User: The target is a NUDIX domain-containing protein from Halobacteria.

Target sequence: MPYTLDARRPTYCPHCGDELDALTIEGSTVPSCPDCGLRAFQNPTPCAAATVVDGDSVLLVERGRPPSVGTWSLPGGHVEIDEPPVAAAARELAEETGLAVDPDALVPIGNGFLRFESGDTTISINYAAPRDAVTGTVEPGDDAADARFVSLAEIRETVPTQADVRSGPGDRSMLAGSGPAHVERAIDHFADH

Starting minibinder: MSYYDKLNDEEKKLLDIAEDMIAQYLISGKDETVIQDREVNGKVFRLTLFEKGKGLPVKVKEV

Predicted structure:
């Protein structure tokens, strides 16, 4: 199974095959090979997303393949090598929904960070554009079961099934859901005042 | 009055964090549990997201 070296701590030098040492730099531990002069810095895997806003609705894609089949998500994915995050957002939008947007029309609306149980981490750079800045007709990509505009009202009604954040006696869970915060930020950004 | 409107300040902040976690998780394409701690109003909460059927439950627990 392939893995991202910039998210995982490697065990062996990719140049010579020897086990890496642990080098401390500024209080952080970095795998290193002194003989090869290699330091394997670990960084989050970058992702980018594009939210297309049409009034009180945003474009979502229903996942057709594992993981999370049947869950609705923003268009988005990994940022490729030599690709600015804004370009990745536009590319992912086109690949997943058929819609084209000039990257210059995408505005940043937020970012995020996830830490996985394995120790892998991701960052996301979230962009949005108004519907009138995109061209084409919505057509779900090969891996999508559906793609359509979903109103904030509908999102708020369905969020508890996606974010089953509950409080209960004895486990101290404290939440029940309503709409995604970044979707609300995107809608508010383009609200006509 | 929506369910969200009935939450107190701490609960609203935690829900916003949990919702943001789910959105990022879906974009990442990974199929793996997320565990991270976040500070809200001077308290530290552990948020755990894992895939379970079609729901993506996020459990929140003060640590």
């Amino acid at each position: 199974m392939p893995y991202t070296l910039d998210a995982r701590r490697p065990t062996y030098c990719p140049h010579c095959g020897d086990e890496l040492d642990a080098l401390t730099i500024e209080g952080s531990t970095v795998p290193s090979c002194p003989d090869c002069g290699l330091r394997a810095f670990q960084n989050p895997t970058p992702c980018a997303a594009a939210t297309v806003v049409d009034g009180d609705s945003v474009l979502l894609v229903e996942r057709g393949r594992p993981p999370s089949v049947g869950t609705w998500s923003l268009p988005g994915g990994h940022v490729e090598i030599d690709e600015p995050p804004v370009a990745a957002a536009a590319r992912e939008l086109a690949e997943e929904t058929g819609l084209a947007v000039d990257p210059d029309a995408l505005v940043p609306i937020g970012n995020g960070f996830l830490r996985f149980e394995s120790g892998d981490t991701t960052i996301s750079i979230n962009y949005a554009a108004p519907r009138d800045a995109v061209t084409g007709t919505v057509e779900p990509g090969d891996d999508a079961a559906d793609a359509r505009f979903v109103s904030l009202a509908e999102i708020r009604e369905t969020v508890p099934t996606q974010a089953d954040v509950r409080s209960g006696p004895g486990d101290r869970s404290m939440l029940a859901g309503s709409g995604p915060a970044h979707v609300e930020r995107a809608i508010d950004h383009f609200a006509d005042h | 009055m929506s369910y969200y409107d009935k939450l107190n300040d701490e609960e609203k902040k935690l829900l916003d964090i949990a919702e943001d976690m789910i959105a990022q998780y879906l974009i990442s394409g990974k199929d793996e549990t997320v565990i991270q701690d976040r500070e809200v109003n001077g308290k530290v909460f552990r948020l755990t997201l894992f895939e379970k059927g079609k729901g993506l439950p996020v459990k929140v627990k003060e640590v």

All structures and binding outcomes here are computed predictions, not measurements.

The first variant makes the binder changes E11F, E19Q and V34D. Glu11 grazes target Met174, Glu19 rests on target Pro180, and Val34 lies against target Leu114 and Phe116. True or false: predicted binding changes very little.

Advisor: False; it deteriorates sharply, and no reliable pose emerges. Placing a charged aspartate against two hydrophobic side chains is a plausible cause, though the changes cannot be separated. The starting design remains the reference, the best design so far, on which each variant builds.

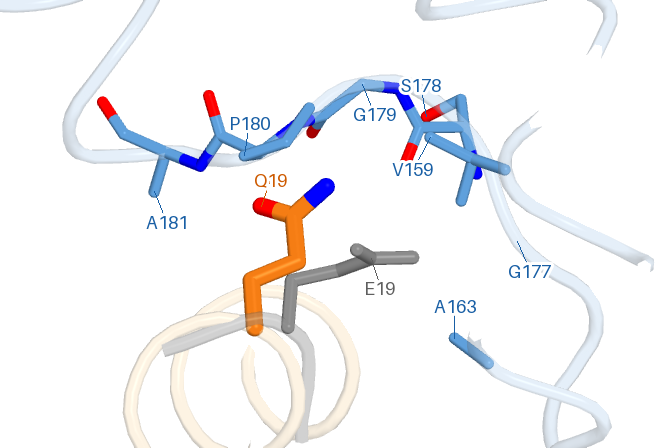
E19Q overlaid on the reference pose, with the old side chain gray, the new one orange and target residues, including Pro180, blue. These views use one predicted model apiece and draw its polar contacts as dashes; the text counts only contacts that most of the models share.

User: Where does K54T with V58I and V60T land relative to the reference? Of these binder positions, only Val60 reaches the target, brushing its Asp171 to Met174 stretch.

Advisor: Far below it in predicted binding, with no dependable placement. Positions 58 and 60 lie in the binder's third strand, which may be sensitive to side-chain size or polarity, but such faint contacts do not explain the loss.

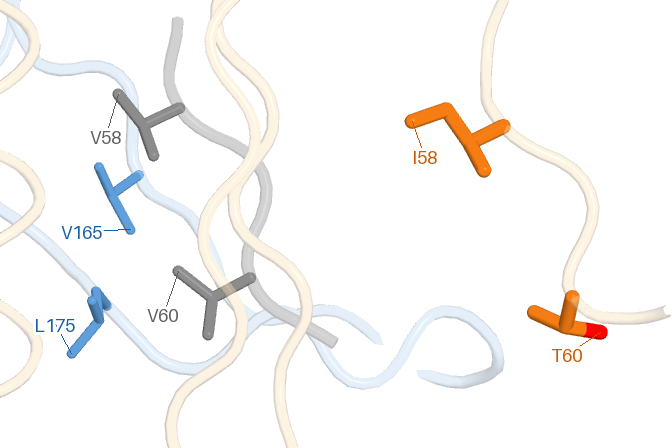
V60T and V58I overlaid on the reference pose, near target Val165 and Leu175.

User: Classify binding with I27T, F45L and V58M as increased, decreased or unchanged. Ile27, in the binder's helix, nestles against target Cys47, Ala49, Gly76 and Gly77; binder strand residues Phe45 and Val58 make no steady contact.

Advisor: Greatly decreased, as predicted by the modelling, and the pose is uncertain. Threonine is smaller and more polar than isoleucine, so it may suit this nonpolar recess poorly. The other changes could disturb the fold.

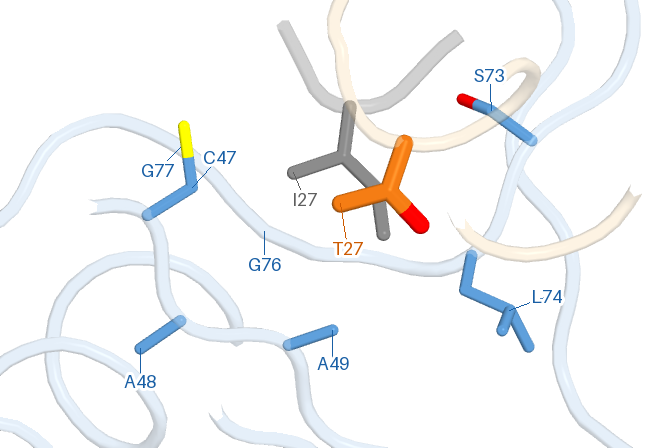
I27T among target Cys47, Ala49, Gly76 and Gly77.

User: Is the interaction likely to be reinforced by M21F and V60T? The binder's helical Met21 leans on target Leu114, while its Val60 only skims the target.

Advisor: No, it is predicted to be badly undermined, with no clear binding position. A rigid ring may not fit where flexible methionine does. V60T now appears in two poor variants, but never alone.

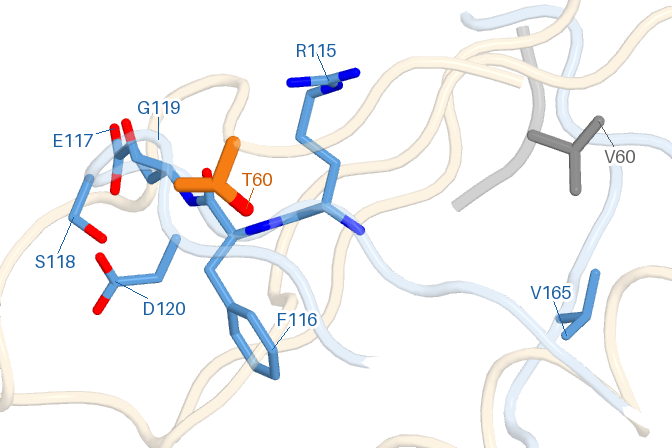
V60T superimposed on the reference pose, with target Arg115 to Asp120 and Val165.

User: What's the binding outcome of E51R? Glu51, in the binder's second strand, touches target Ser68 and hydrogen-bonds to its backbone.

Advisor: A large predicted reduction, without a trustworthy pose. Glutamate accepts hydrogen bonds whereas arginine's side chain donates them, so this loop probably needs an acceptor.

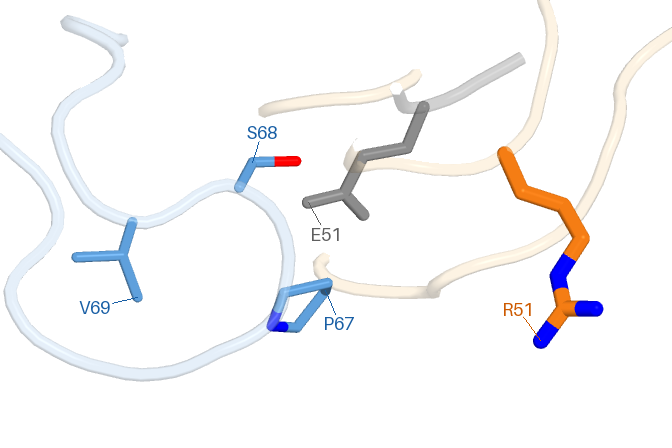
E51R laid onto the reference pose beside target Pro67, Ser68 and Val69.

User: True or false: Q36Y with K61E changes binding very little. On the binder's strands, Gln36 contacts target Leu114 and hydrogen-bonds to the backbone of target Arg115, while Lys61 grazes target Asp171 and Arg172.

Advisor: False; predicted binding falls steeply and the placement is unresolved. Tyrosine could crowd the target strand, or glutamate could repel target Asp171.

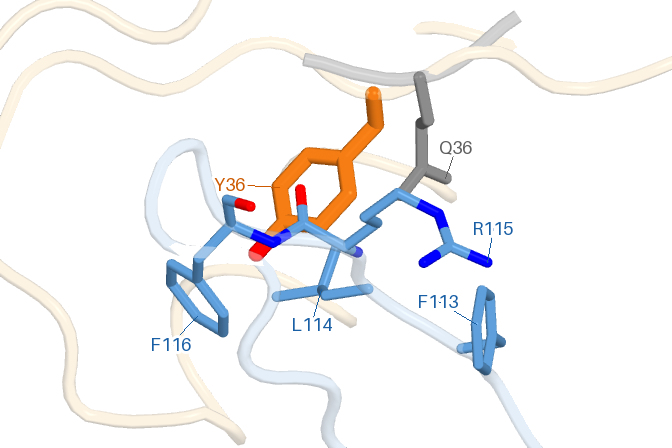
Q36Y overlaid on the reference pose along target Phe113 to Phe116.

User: Where does M21I with I22W and G29I land? Binder Met21 touches target Leu114, binder Ile22 has no steady partner, and the binder's loop residue Gly29 brushes target Pro67.

Advisor: Far below the reference in the prediction, with no settled pose. Tryptophan's bulk, isoleucine's branching in the helix or the loss of glycine's flexibility might each be responsible.

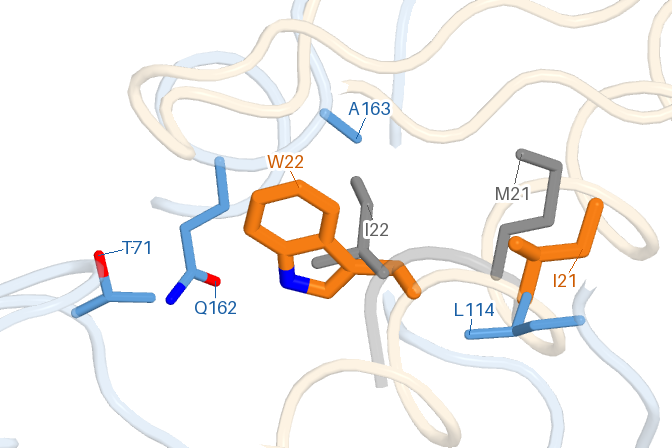
I22W and M21I on the reference pose, near target Thr71, Leu114 and Ala163.

User: Classify the effect of Y4L, K30V and D31L, all in binder loops. Tyr4 has no lasting contact, Lys30 lies on target Phe116 and salt-bridges target Asp120, and Asp31 meets target Pro67.

Advisor: Predicted binding is strongly decreased, and the binder cannot be placed reliably. Valine cannot form that salt bridge, which may account for part of the loss.

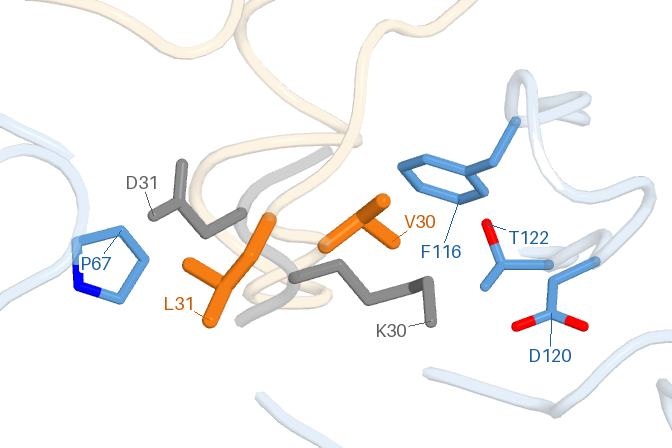
K30V and D31L on the reference pose, with target Pro67, Phe116 and Asp120.

User: Is I35E likely to reinforce the interaction? Ile35, in the binder's first strand, pairs backbones with target Arg115 and rests against target Glu117.

Advisor: No, the prediction has it severely undermined, with no convincing pose. A negative charge beside target Glu117 probably causes repulsion, and glutamate also favors strands less than isoleucine does.

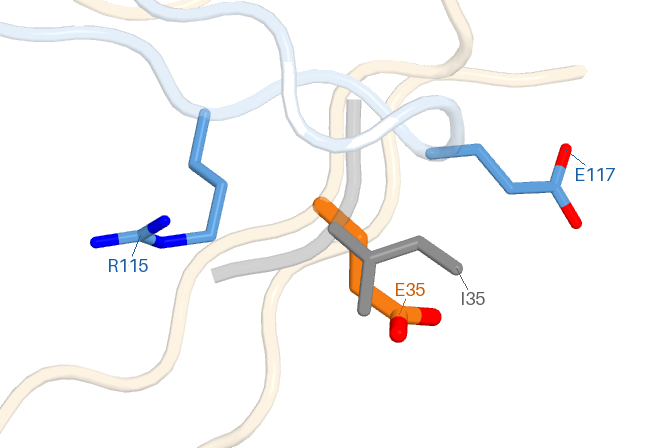
I35E superimposed on the reference pose beside target Arg115 and Glu117.

User: What's the outcome of L15M, D20T and L56V? In the binder's helix, Leu15 lacks steady contact and Asp20 skims target His182 and Arg185. Binder strand residue Leu56 brushes target Ser68, Thr71 and Gln162.

Advisor: A reduction in predicted binding, with an uncertain pose. These marginal contacts offer no clear explanation.

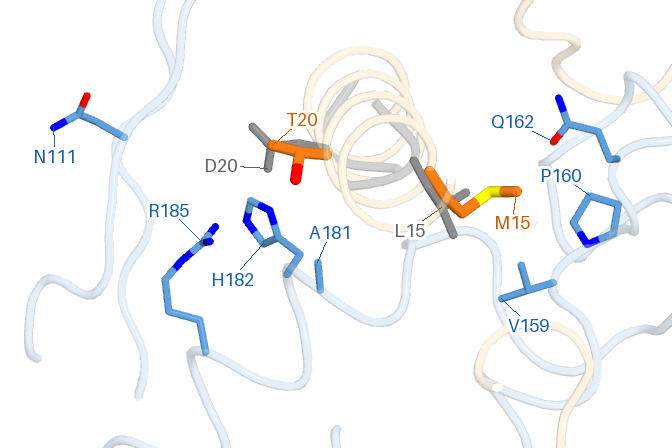
L15M and D20T with target Val159, His182 and Arg185.

User: True or false: K6E with Q36M changes binding very little. Binder Lys6 sits in a loop without steady contact; binder Gln36 touches target Leu114 and hydrogen-bonds to the target's Arg115 backbone.

Advisor: False; predicted binding improves. Binder Met36 gives up the hydrogen bond but lies along target Phe113, Leu114 and Arg115, while binder Ile27 trades target Cys47 for Leu74. A flexible nonpolar chain plausibly suits this surface better than glutamine or a bulky tyrosine. Binder Glu6 finds no partner, though a contribution cannot be excluded. Both changes enter the reference.

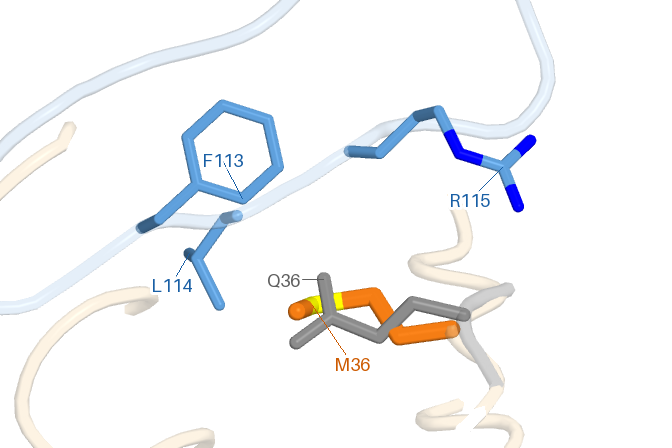
Q36M against target Phe113, Leu114 and Arg115.

User: Where does E19A with E32D land against this reference? Binder Glu19 touches target Val159 and Pro180. Binder loop residue Glu32 rests on target Phe116 and hydrogen-bonds to target Ser118, near the target's like-charged Asp120.

Advisor: Far below it in predicted binding, with no reliable placement. Both side chains get shorter and may no longer reach their partners.

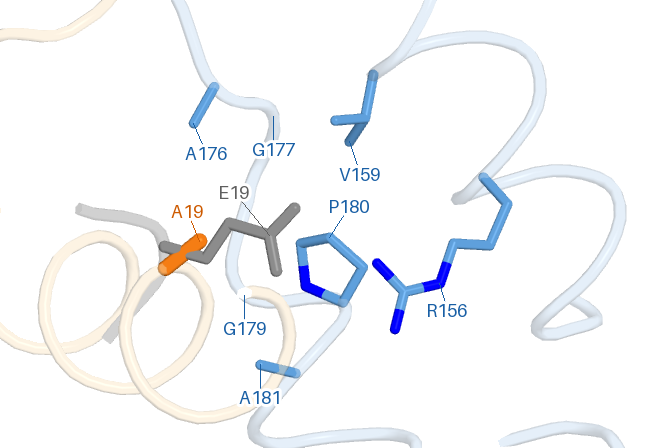
E19A laid onto the reference pose near target Arg156, Val159 and Pro180.

User: Classify the effect of P57V. Pro57, in the binder's third strand, has no steady target contact.

Advisor: Predicted binding is increased, so P57V joins the reference. Valine makes no steady contact either, while binder Tyr3 leaves target Pro160 and binder Ile27 leaves target Leu74. Contacts therefore do not explain the gain. Valine may regularize the strand, since it favors that shape and has the backbone NH that proline lacks.

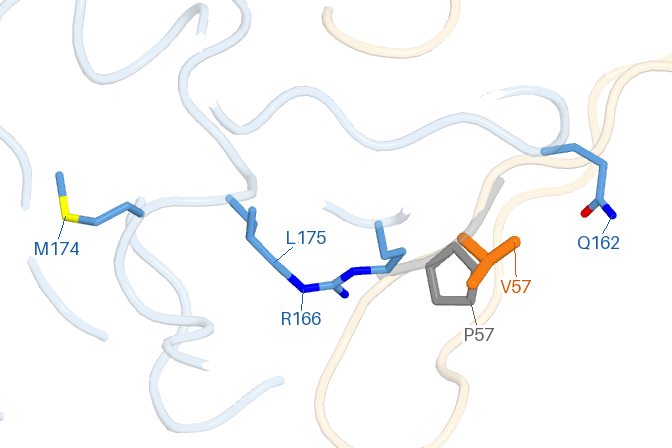
P57V with target Gln162, Arg166, Met174 and Leu175.

User: Are A23L, K30R and K59E likely to reinforce the interaction? The binder's helical Ala23 grazes target Gly177 and Ser178, its Lys30 engages target Phe116 and Asp120, and its third-strand Lys59 has no regular partner.

Advisor: Yes, it is predicted to be reinforced, and all three carry forward. Binder Leu23 reaches target Leu74, Gly179 and His182, binder Arg30 keeps lysine's contacts, and binder Glu59 salt-bridges target Arg166. Binder Glu19 gains a backbone hydrogen bond with target Gly179, although hydrogen bonds to target Phe113 and Arg63 disappear. Fuller packing and complementary charge probably help, but no change is isolated.

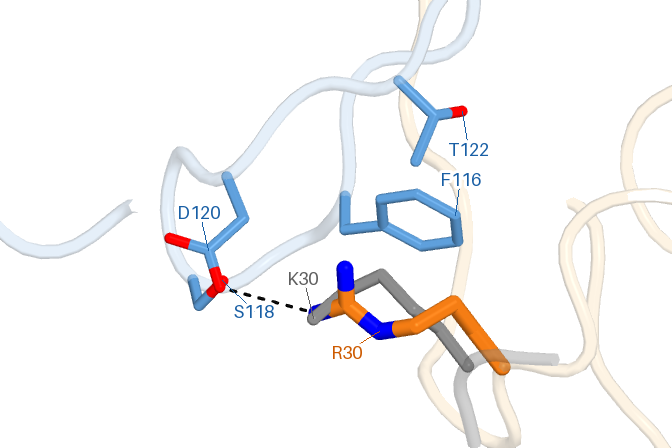
K30R beside target Phe116, Ser118 and Asp120.

User: What's the outcome of I22M with Q24L? In the binder's helix, Ile22 contacts target Ala163 and Ser178, and Gln24 contacts target Gly112 and Leu114.

Advisor: A predicted reduction. Binder Met22 moves to target Ala176, and binder Leu24 adds target Phe113 and Thr122 to Ser124. However, the pose shifts: binder Tyr3 and Leu7 lose their packing against target Met174, and binder Leu15 leaves target Ala176. The local gain seems to cost more elsewhere.

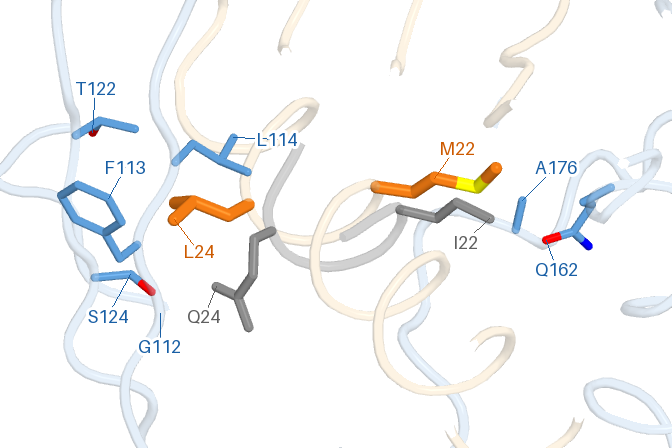
Q24L and I22M with target Leu114, Thr122, Ser124 and Ala176.

User: True or false: E19R changes binding very little. Binder Glu19 now lies against target Ala176 and Pro180 and hydrogen-bonds to the backbones of target Gly177 and Gly179.

Advisor: False; predicted binding deteriorates greatly. Binder Arg19 keeps the bond with target Gly179 and gains one to the backbone of target Arg156, but loses that to target Gly177. Binder Ile22 also leaves target Ser178. The lost bond and a positive charge near target Arg156 may be to blame. A preference for glutamate would also fit the glutamine and alanine variants.

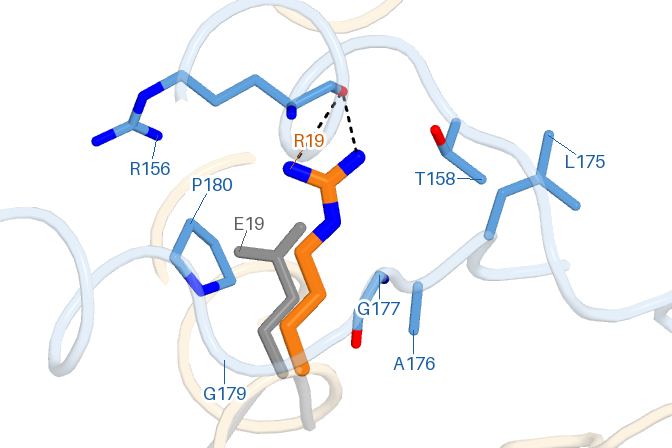
E19R among target Arg156, Gly177, Gly179 and Pro180.

User: Where does L23H with L26Y and V57R land? Binder Leu23 contacts target Leu74, Gly179 and His182; binder Leu26, also helical, meets target Thr71 and Ser73; and binder Val57 now touches target Arg166.

Advisor: Below the reference in predicted binding. Binder His23 hydrogen-bonds to target Asn126, and binder Tyr26 to target Ser68 and Thr71. Yet the pose shifts, packing at target Met174 and Ala176 diminishes, and binder Arg57 loses contact, perhaps repelled by target Arg166. The new hydrogen bonds apparently do not compensate.

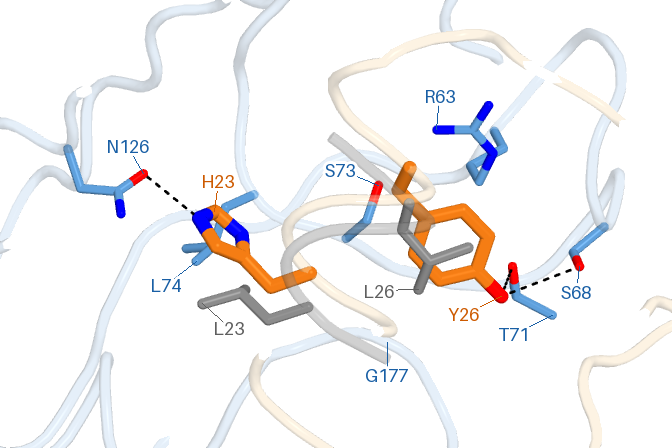
L26Y and L23H with target Ser68, Thr71, Leu74 and Asn126.

User: Which design is best overall, and what does this target want from a binder?

Advisor: The design carrying K6E, A23L, K30R, Q36M, P57V and K59E. It is predicted to bind far better than the start, with a confidently modelled interface.

Its sequence: MSYYDELNDEEKKLLDIAEDMILQYLISGRDETVIMDREVNGKVFRLTLFEKGKGLVVEVKEV

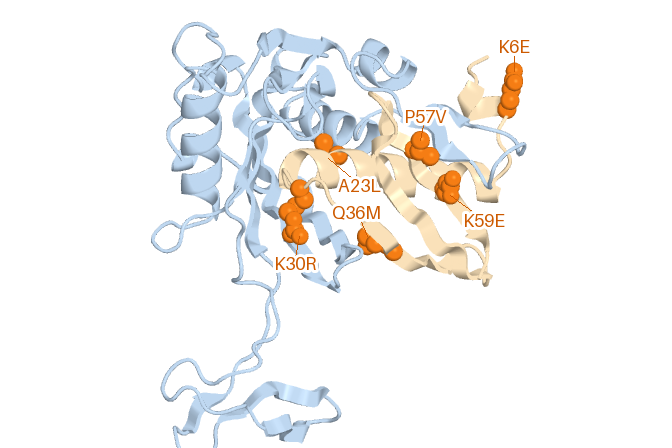
The final complex, with the target pale blue, the binder pale orange and side chains that differ from the start as orange spheres.

The predictions favor a binder helix with nonpolar side chains at 22, 23, 26 and 27, facing target Ala163, Leu74, Thr71 and Ala49 respectively. Binder Glu19 holds the target's Gly177 to Gly179 loop, while binder Tyr3, Leu7 and Leu15 cover target Met174.

Two binder strands pair with the target's backbone. The first, with its preceding loop, follows target Arg115 and Glu117 and favors nonpolar residues at binder positions 34 to 36, including a flexible methionine at 36. The third follows target Asp164 to Arg166 and favors valine over proline at binder position 57. Around them, the preferred binder has a positive residue at 30 for target Asp120, a negative one at 59 for target Arg166, and a hydrogen-bond acceptor at 51 for target Ser68.

The predictions most clearly disfavor arginine at binder positions 19 and 51 and glutamate at 35. Combined changes also suggest avoiding polar residues at 27 and 34, and extra local contacts that shift the binder away from its other anchors.